Mutating a nanobody against a cyanobacterial SWIM-type domain-containing protein

The target, a SWIM-type domain-containing protein from Cyanophyceae: MTTKTATDLIYTAANAARILGKRFSNLVIEIWANVVYLHGSKISRFVSKTAFKQMFVEFRKAGAKALTVTANLFVPNTYKVRNETKGTAYDVLIIDRHITCGCEDYTAQYDAMGKGVCKHGYAVLNHLGYNCLADYLRA

The starting nanobody, numbered sequentially rather than by an antibody scheme: QVQLVESGGGLVQPGGRLRLSCAASGFTFSESPMQWYRQSPGTERELVAAIGLDDSITDYGDSVKGRFTISRDNAKTTVYLEMNSLKPEDTATYYCSASTRKNGYWGRGTQVTVSS

Folding the sequences together gives this model.
Amino acid sequence: MTTKTATDLIYTAANAARILGKRFSNLVIEIWANVVYLHGSKISRFVSKTAFKQMFVEFRKAGAKALTVTANLFVPNTYKVRNETKGTAYDVLIIDRHITCGCEDYTAQYDAMGKGVCKHGYAVLNHLGYNCLADYLRA
Amino acid sequence: QVQLVESGGGLVQPGGRLRLSCAASGFTFSESPMQWYRQSPGTERELVAAIGLDDSITDYGDSVKGRFTISRDNAKTTVYLEMNSLKPEDTATYYCSASTRKNGYWGRGTQVTVSS
Repeated sequence: MTTKTATDLIYTAANAARILGKRFSNLVIEIWANVVYLHGSKISRFVSKTAFKQMFVEFRKAGAKALTVTANLFVPNTYKVRNETKGTAYDVLIIDRHITCGCEDYTAQYDAMGKGVCKHGYAVLNHLGYNCLADYLRA
Repeated sequence: QVQLVESGGGLVQPGGRLRLSCAASGFTFSESPMQWYRQSPGTERELVAAIGLDDSITDYGDSVKGRFTISRDNAKTTVYLEMNSLKPEDTATYYCSASTRKNGYWGRGTQVTVSS
């Protein structure tokens, strides 16, 4: 009942603000066939769906840079990912062509799309020398 | 009936230049955002450039920023892609696209091949 669609996760006011470089009050986001129309009292812009998808990923990759990764020496393909500033940690597992995490972001992506990569997953991929899951899976 | 007809593709050497054109008809061109996409065998179709209702609002794929320029001429109902400093990685079929709320329209594509 609280499960969001892929559209609900990607085409958000927060993501639009990152793309535009500032926030706009009362922003309306209209999703057209090949483009996104952003409008309000002080803005009328067409932005590509690619820009939204790229920013969705880049925001998570940026967040991954602040995280510490330690491999689990006893369980293969398992990593502890820590946010030292917040004092939080998550277990990340690479299994069945997914890079999984118990965090809310991964759960939301998986529930909406059947796949996903959170910032903790990107931190593990960086630790392993890869920029994205697709590159890891090809190797 | 919507028609998008691309032209200007061809074979060019690395570092070369090409200008693609897309002649449009059958819809209100001045009210439709336009895009160029490309696809090579074995890859997903990717956005190359997008333009709003005039030249003041544009967006580009990361791999082509600074090398490619999208523009439009609403009087001629035509969108252009100026391609400079071409690389072998730019080899693809290039598609013109028009967007409405429910429908995306695509041209048949024009081949661009960058090779020695």

All structures and binding effects described here are predicted by computer, not measured in a laboratory.

Round 1. The starting design, our initial running best, receives Gly52→Tyr in CDR2 and Ser99→Phe in CDR3. Gly52 grazes target Phe46, and Ser99 hydrogen-bonds to the backbone of target Asn34. Predicted affinity is far lower than for the running best. The variant has no reliable placement on the target, perhaps because an aromatic ring cannot fit where a tiny residue sat.

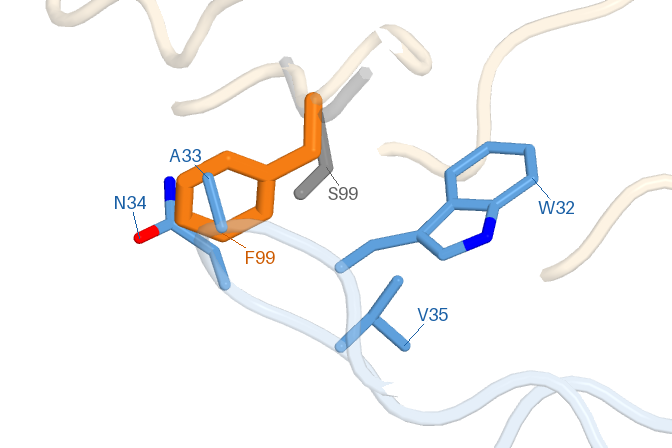
Ser99→Phe overlaid on the earlier pose near target Trp32 to Val35, with the old side chain gray, the new one orange and the target's residues blue. Each close-up shows one of several predicted models, with close polar atoms joined by dashes; the discussion ignores those that don't recur across predictions.

Round 2. Ser97→His replaces a CDR3 serine that hydrogen-bonds to target Asn34. Carrying this mutation, the nanobody is predicted to be a much weaker binder than the running best. No convincing complex emerges. Histidine can also form hydrogen bonds, but its ring probably demands more room and a different geometry.

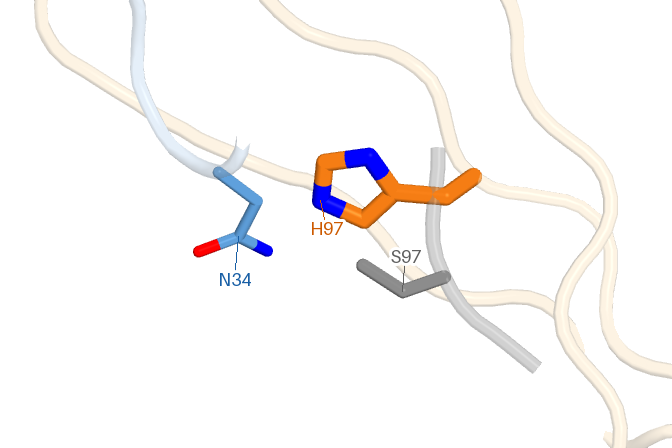
Ser97→His beside target Asn34.

Round 3. Ser97→Thr and Ser99→Leu change both CDR3 serines that bond to target Asn34. Following these mutations, the modelled binding is far weaker. The binding mode becomes uncertain. Threonine keeps a hydroxyl while leucine has none, but both add bulk, and either could be responsible.

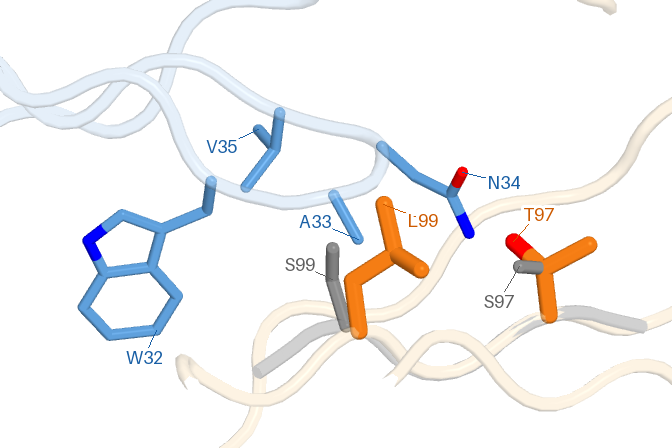
Ser97→Thr and Ser99→Leu overlaid on the earlier pose near target Trp32 to Val35.

Round 4. Ser99→Leu is paired with Thr100→Arg. Ser99 bonds to the backbone of target Asn34, while Thr100 brushes target Trp32 and Ala33. Once these are introduced, the nanobody is expected to become a much weaker binder. It finds no dependable pose. Leu99 is shared with the previous round, making it a suspect without clearing the arginine.

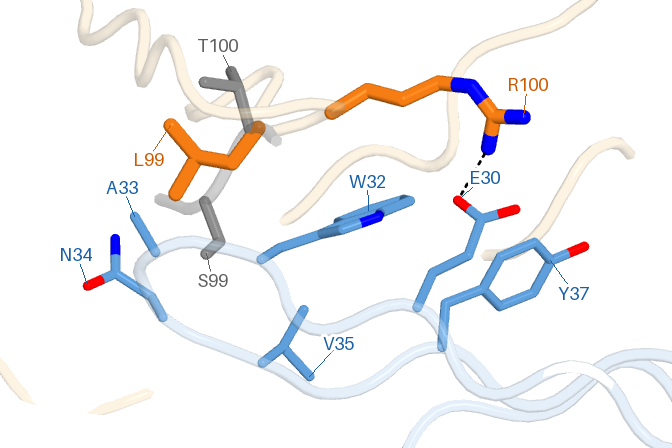
Ser99→Leu and Thr100→Arg near target Glu30, Trp32 and Asn34.

Round 5. Ser99→Trp and Thr100→Leu alter the same CDR3 pair, which faces target Trp32 to Asn34. The variant's computed affinity is far below that of the running best. Its position on the target is unresolved. Large hydrophobic groups may be a poor match for a site where the target offers backbone hydrogen bonds.

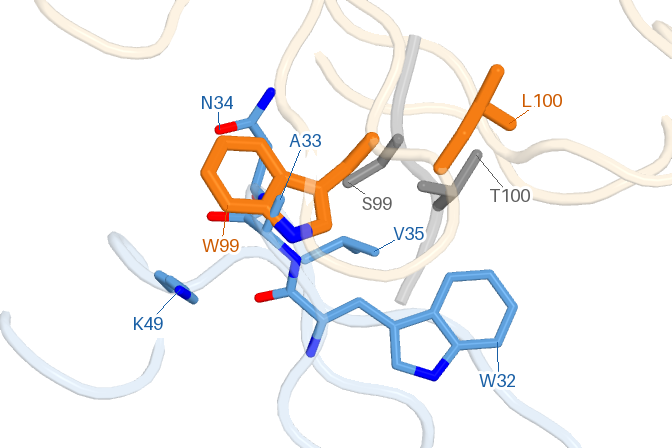
Ser99→Trp and Thr100→Leu overlaid on the earlier pose near target Trp32 to Val35 and Lys49.

Round 6. Ser99→Thr adds a methyl to the side chain bonded to target Asn34, and Gly104→Phe replaces a CDR3 glycine lightly touching target Ala33 and Asn34. With both, the nanobody is predicted to bind much less tightly than the running best. No trustworthy pose remains. Either addition might crowd the target loop.

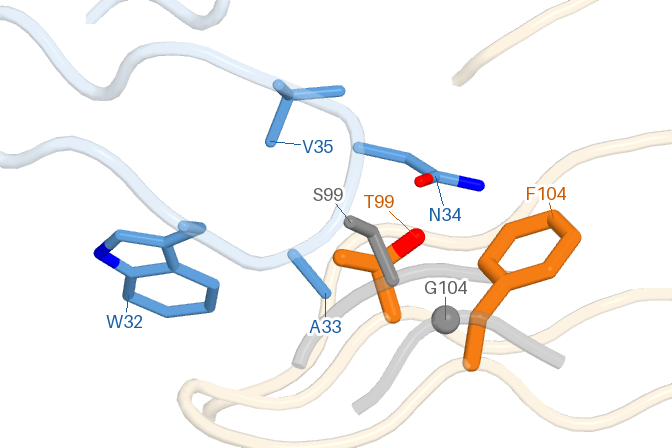
Ser99→Thr and Gly104→Phe near target Trp32 to Val35.

Round 7. Ile57→Lys changes a CDR2 residue resting against target Arg45. Arg101→Lys changes a CDR3 residue that forms a salt bridge with target Glu30 and leans on target Trp32. Following these mutations, the nanobody is predicted to bind far more strongly, and the variant becomes the running best. Lys101 preserves arginine's contacts, while Lys57 lies along target Ser44 and Phe46. Binder Leu53 leaves Phe46, but binder Leu47, Ala50 and Asp59 gain contact with target Val47, Phe46 and Arg45, respectively. Closer seating along this strand may explain the gain, though neither lysine can be credited alone.

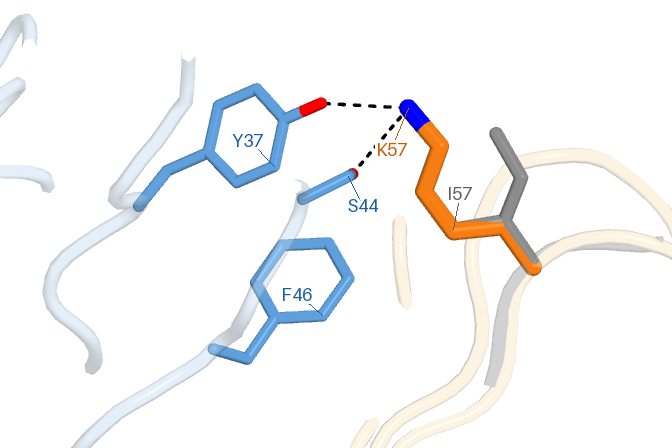
Ile57→Lys near target Tyr37, Ser44 and Phe46, with the old binder overlaid on the new pose.

Round 8. Gln35→Ser shortens a CDR1 residue touching target Val35. Asp59→Asn neutralizes a CDR2 residue that forms a salt bridge with target Arg45 and bonds to the backbone of target Phe46. Once both are introduced, the nanobody becomes a weaker binder in the prediction. Ser35 has no lasting target contact, and Asn59 keeps the backbone bond but loses the salt bridge. Binder Lys57 also moves from target Ser44 and Phe46 to target Tyr37. Lost reach, lost charge or both could account for the decline.

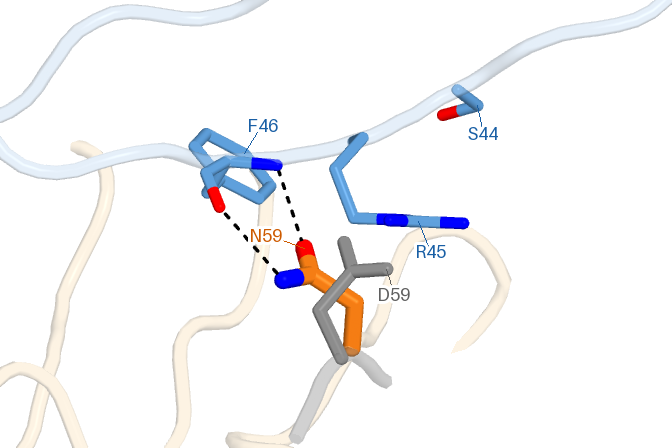
Asp59→Asn beside target Ser44, Arg45 and Phe46.

Round 9. Ser99→Ile is made alone. In the running best, this serine nestles against target Asn34 and bonds to the backbone of both Ala33 and Asn34. Predicted affinity is far lower. The variant cannot be placed reliably. This isolates position 99 and suggests that a bulky, branched side chain does not fit there.

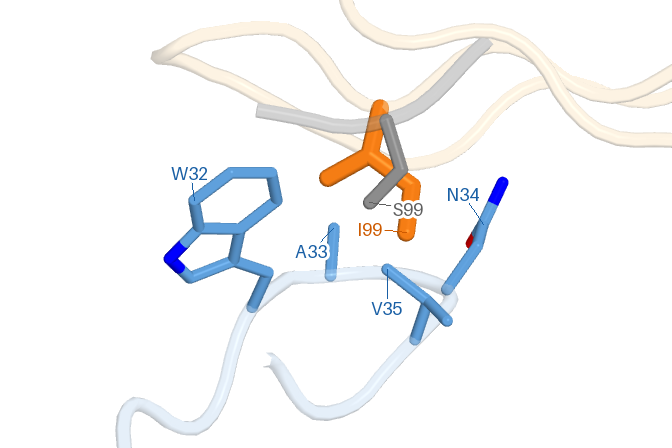
Ser99→Ile overlaid on the earlier pose near target Trp32 to Val35.

Round 10. Lys57→Tyr replaces the lysine lying along target Ser44 and Phe46, and Thr100→Ala changes a residue whose backbone bonds to that of target Ala33. Carrying both, the nanobody is expected to be a much weaker binder than the running best. Tyr57 contacts target Arg45 and Phe46, while Ala100 only skims target Trp32 and Ala33. The missing backbone bond may matter, but the contacts do not fully explain so large a drop.

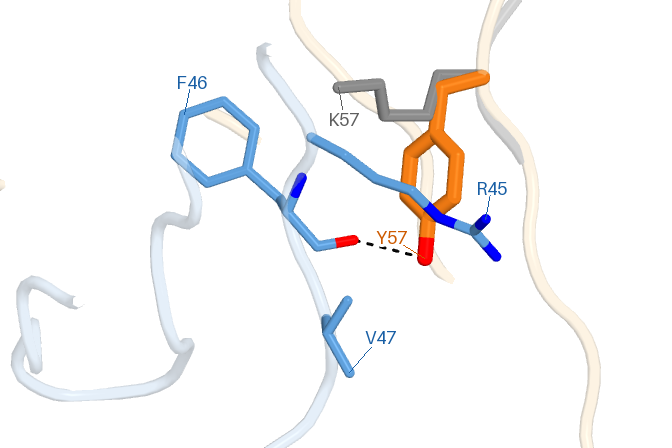
Lys57→Tyr near target Arg45, Phe46 and Val47, with the old binder overlaid on the new pose.

Round 11. Asp59→Met replaces the partner of target Arg45 and Phe46, and Ser99→Thr changes the serine bonded to target Ala33 and Asn34. Following these mutations, computed binding is far weaker. No credible complex forms. Methionine cannot make the salt bridge, and threonine again enlarges position 99, so both are plausible causes.

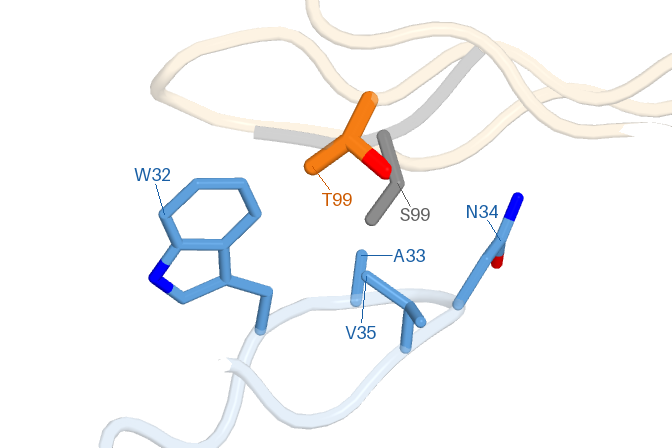
Ser99→Thr overlaid on the earlier pose near target Trp32 to Val35.

Round 12. Ala50→Leu enlarges a CDR2 residue touching target Phe46, while Asp59→Thr removes the charge paired with target Arg45. Once these are introduced, the modelled binder is neither clearly tighter nor weaker, and the running best stays. Leu50 spreads across target Phe46, Val47 and Ser48, but Thr59 hardly reaches Arg45, and binder Tyr37 loses its bond to the backbone of target Asn34. Added hydrophobic contact may offset the lost polar interactions.

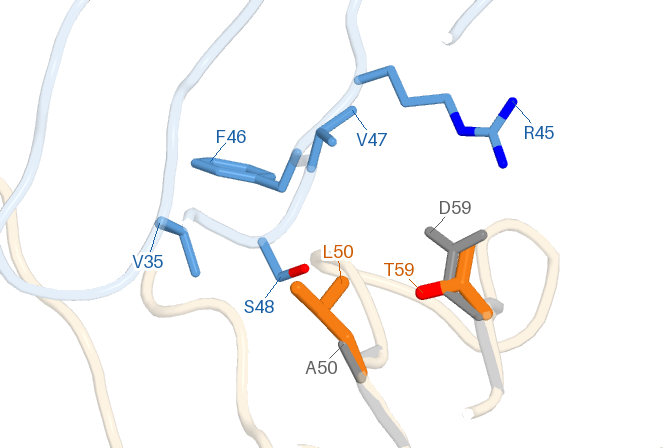
Ala50→Leu and Asp59→Thr near target Val35 and Arg45 to Ser48, with the old binder overlaid on the new pose.

Round 13. Thr100→Tyr and Lys101→Trp alter neighbors in CDR3. Thr100 shares a backbone bond with target Ala33, and Lys101 engages target Glu30 and Trp32. The variant's predicted affinity is similar to that of the running best, which is retained. Tyr100 makes no persistent contact and the salt bridge disappears, but Trp101 takes over the backbone bond to Ala33. That handover may be why the loop tolerates both rings.

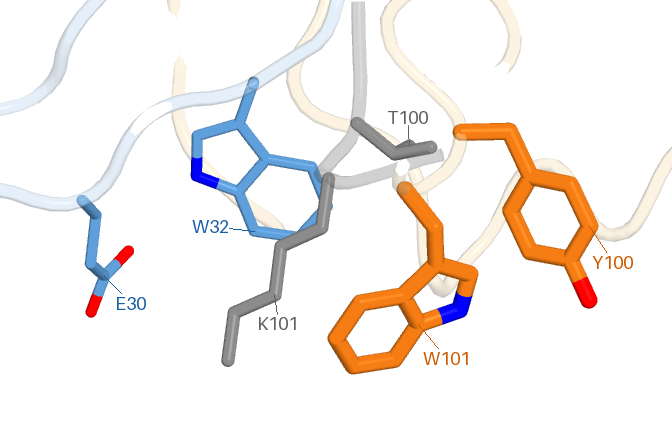
Thr100→Tyr and Lys101→Trp near target Glu30 and Trp32.

Round 14. Ala98→Met and Gly104→Pro both fall in CDR3. Ala98 bonds through its backbone to target Asn34, and Gly104 grazes target Ala33 and Asn34. Carrying these, the nanobody is predicted to bind about as well as the running best, so neither is kept. The pose shifts: Met98 has no stable contact, Pro104 rests on Ala33, and binder Leu47 trades target Val47 for Thr50. Gains and losses appear to cancel.

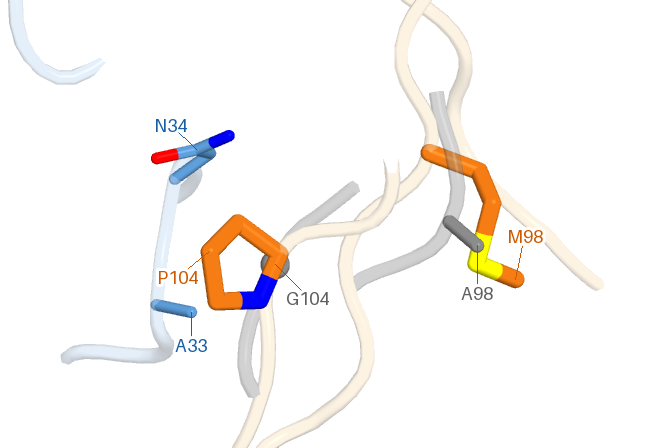
Ala98→Met and Gly104→Pro beside target Ala33 and Asn34.

Round 15. Asn103→Ser shortens a CDR3 residue at the edge of target Ala33. Following this mutation, the nanobody is predicted to bind more strongly, and it becomes the running best. Ser103 touches Ala33 just as lightly, so the contacts do not explain the gain. An effect on loop shape is possible.

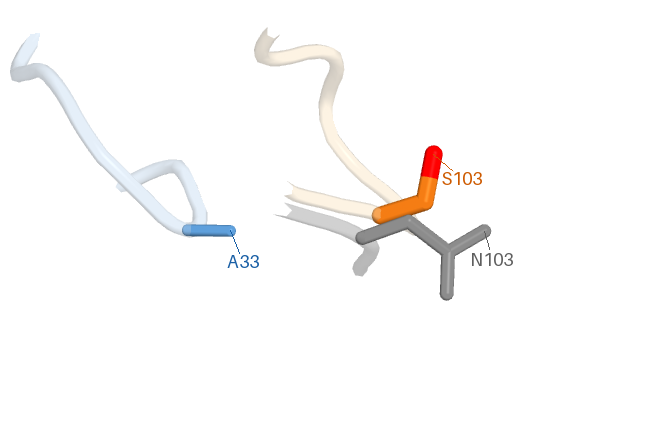
Asn103→Ser beside target Ala33.

Round 16. Asp55→Arg reverses the charge of a CDR2 residue with no regular target contact, and Ser99→Gly removes the side chain bonded to target Ala33 and Asn34. Once both are introduced, the nanobody becomes a tighter binder in the model, and both are carried forward. Arg55 also makes no regular contact, and Gly99 only brushes target Trp32 and Ala33. Binder Pro33 shifts from target Phe46 to Val35, binder Leu47 reaches Phe46, and binder Glu44 bonds to target Gln54. Small size may matter more than a hydroxyl at position 99, although Arg55 could also contribute.

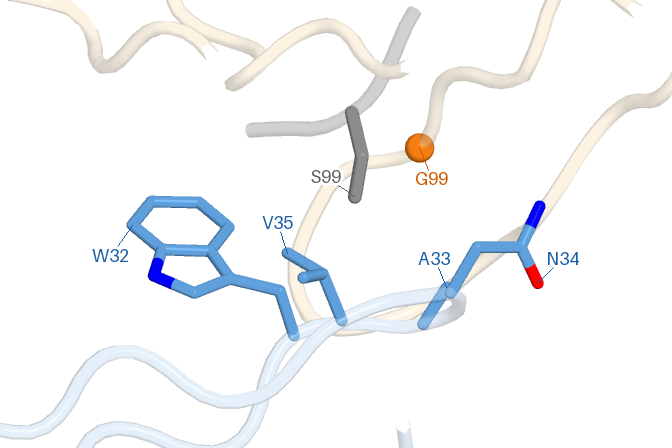
Ser99→Gly near target Trp32 to Val35.

Round 17. Gly99→Arg replaces the glycine skimming target Trp32 and Ala33, and Lys101→Tyr replaces the lysine lying against Trp32. Predicted affinity is far lower than for the running best. The variant has no well-defined pose. Since position 101 accepted tryptophan in round 13, crowding by Arg99 is the likelier cause.

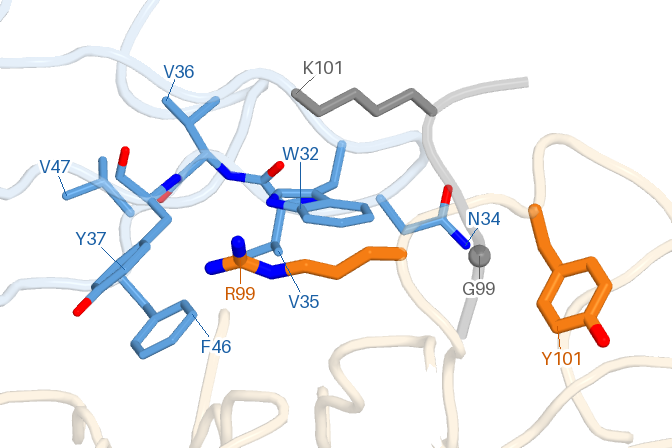
Gly99→Arg and Lys101→Tyr overlaid on the earlier pose near target Trp32, Asn34, Val35 and Phe46.

The best design overall comes from round 16 and carries Asp55→Arg, Ile57→Lys, Ser99→Gly, Arg101→Lys and Asn103→Ser. It has a confidently modelled interface and is predicted to bind far more strongly than the start.

Its sequence is: QVQLVESGGGLVQPGGRLRLSCAASGFTFSESPMQWYRQSPGTERELVAAIGLDRSKTDYGDSVKGRFTISRDNAKTTVYLEMNSLKPEDTATYYCSAGTKKSGYWGRGTQVTVSS

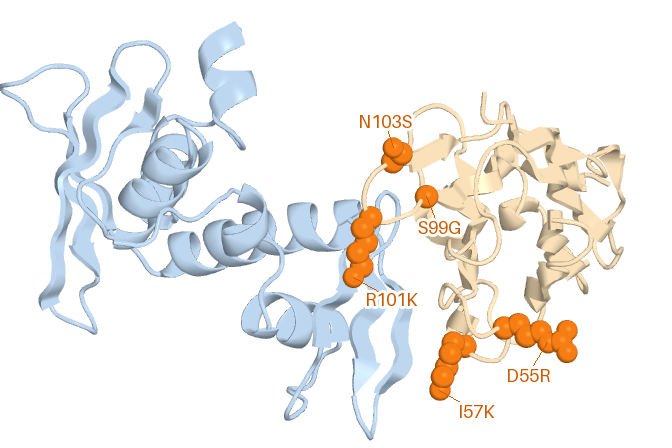
The final complex, with the target pale blue, the binder pale orange and side chains that differ from the start as orange spheres.

The predictions favor a binder that fits closely around the target's Trp32 to Val35 loop. Target Asn34 is the hub, hydrogen-bonding with binder Ser97 and Tyr37 and the backbones of binder Ala98 and Tyr105, with binder Trp106 alongside. The backbone of binder Thr100 holds target Ala33, while binder Pro33, Gln35, Leu53 and Lys101 cover target Trp32 and Val35. Along the target's Arg45 to Val47 strand, the models favor hydrophobic residues at binder positions 47 and 50 and an aspartate at 59, though threonine is tolerated there when paired with Leu50. They also favor the Lys57 and Lys101 pair, and serine at 103. Above all, they favor serine at binder position 97 and glycine or serine at 99. Bulk there is the thing to avoid, since every variant with a residue larger than serine at either position loses its reliable pose.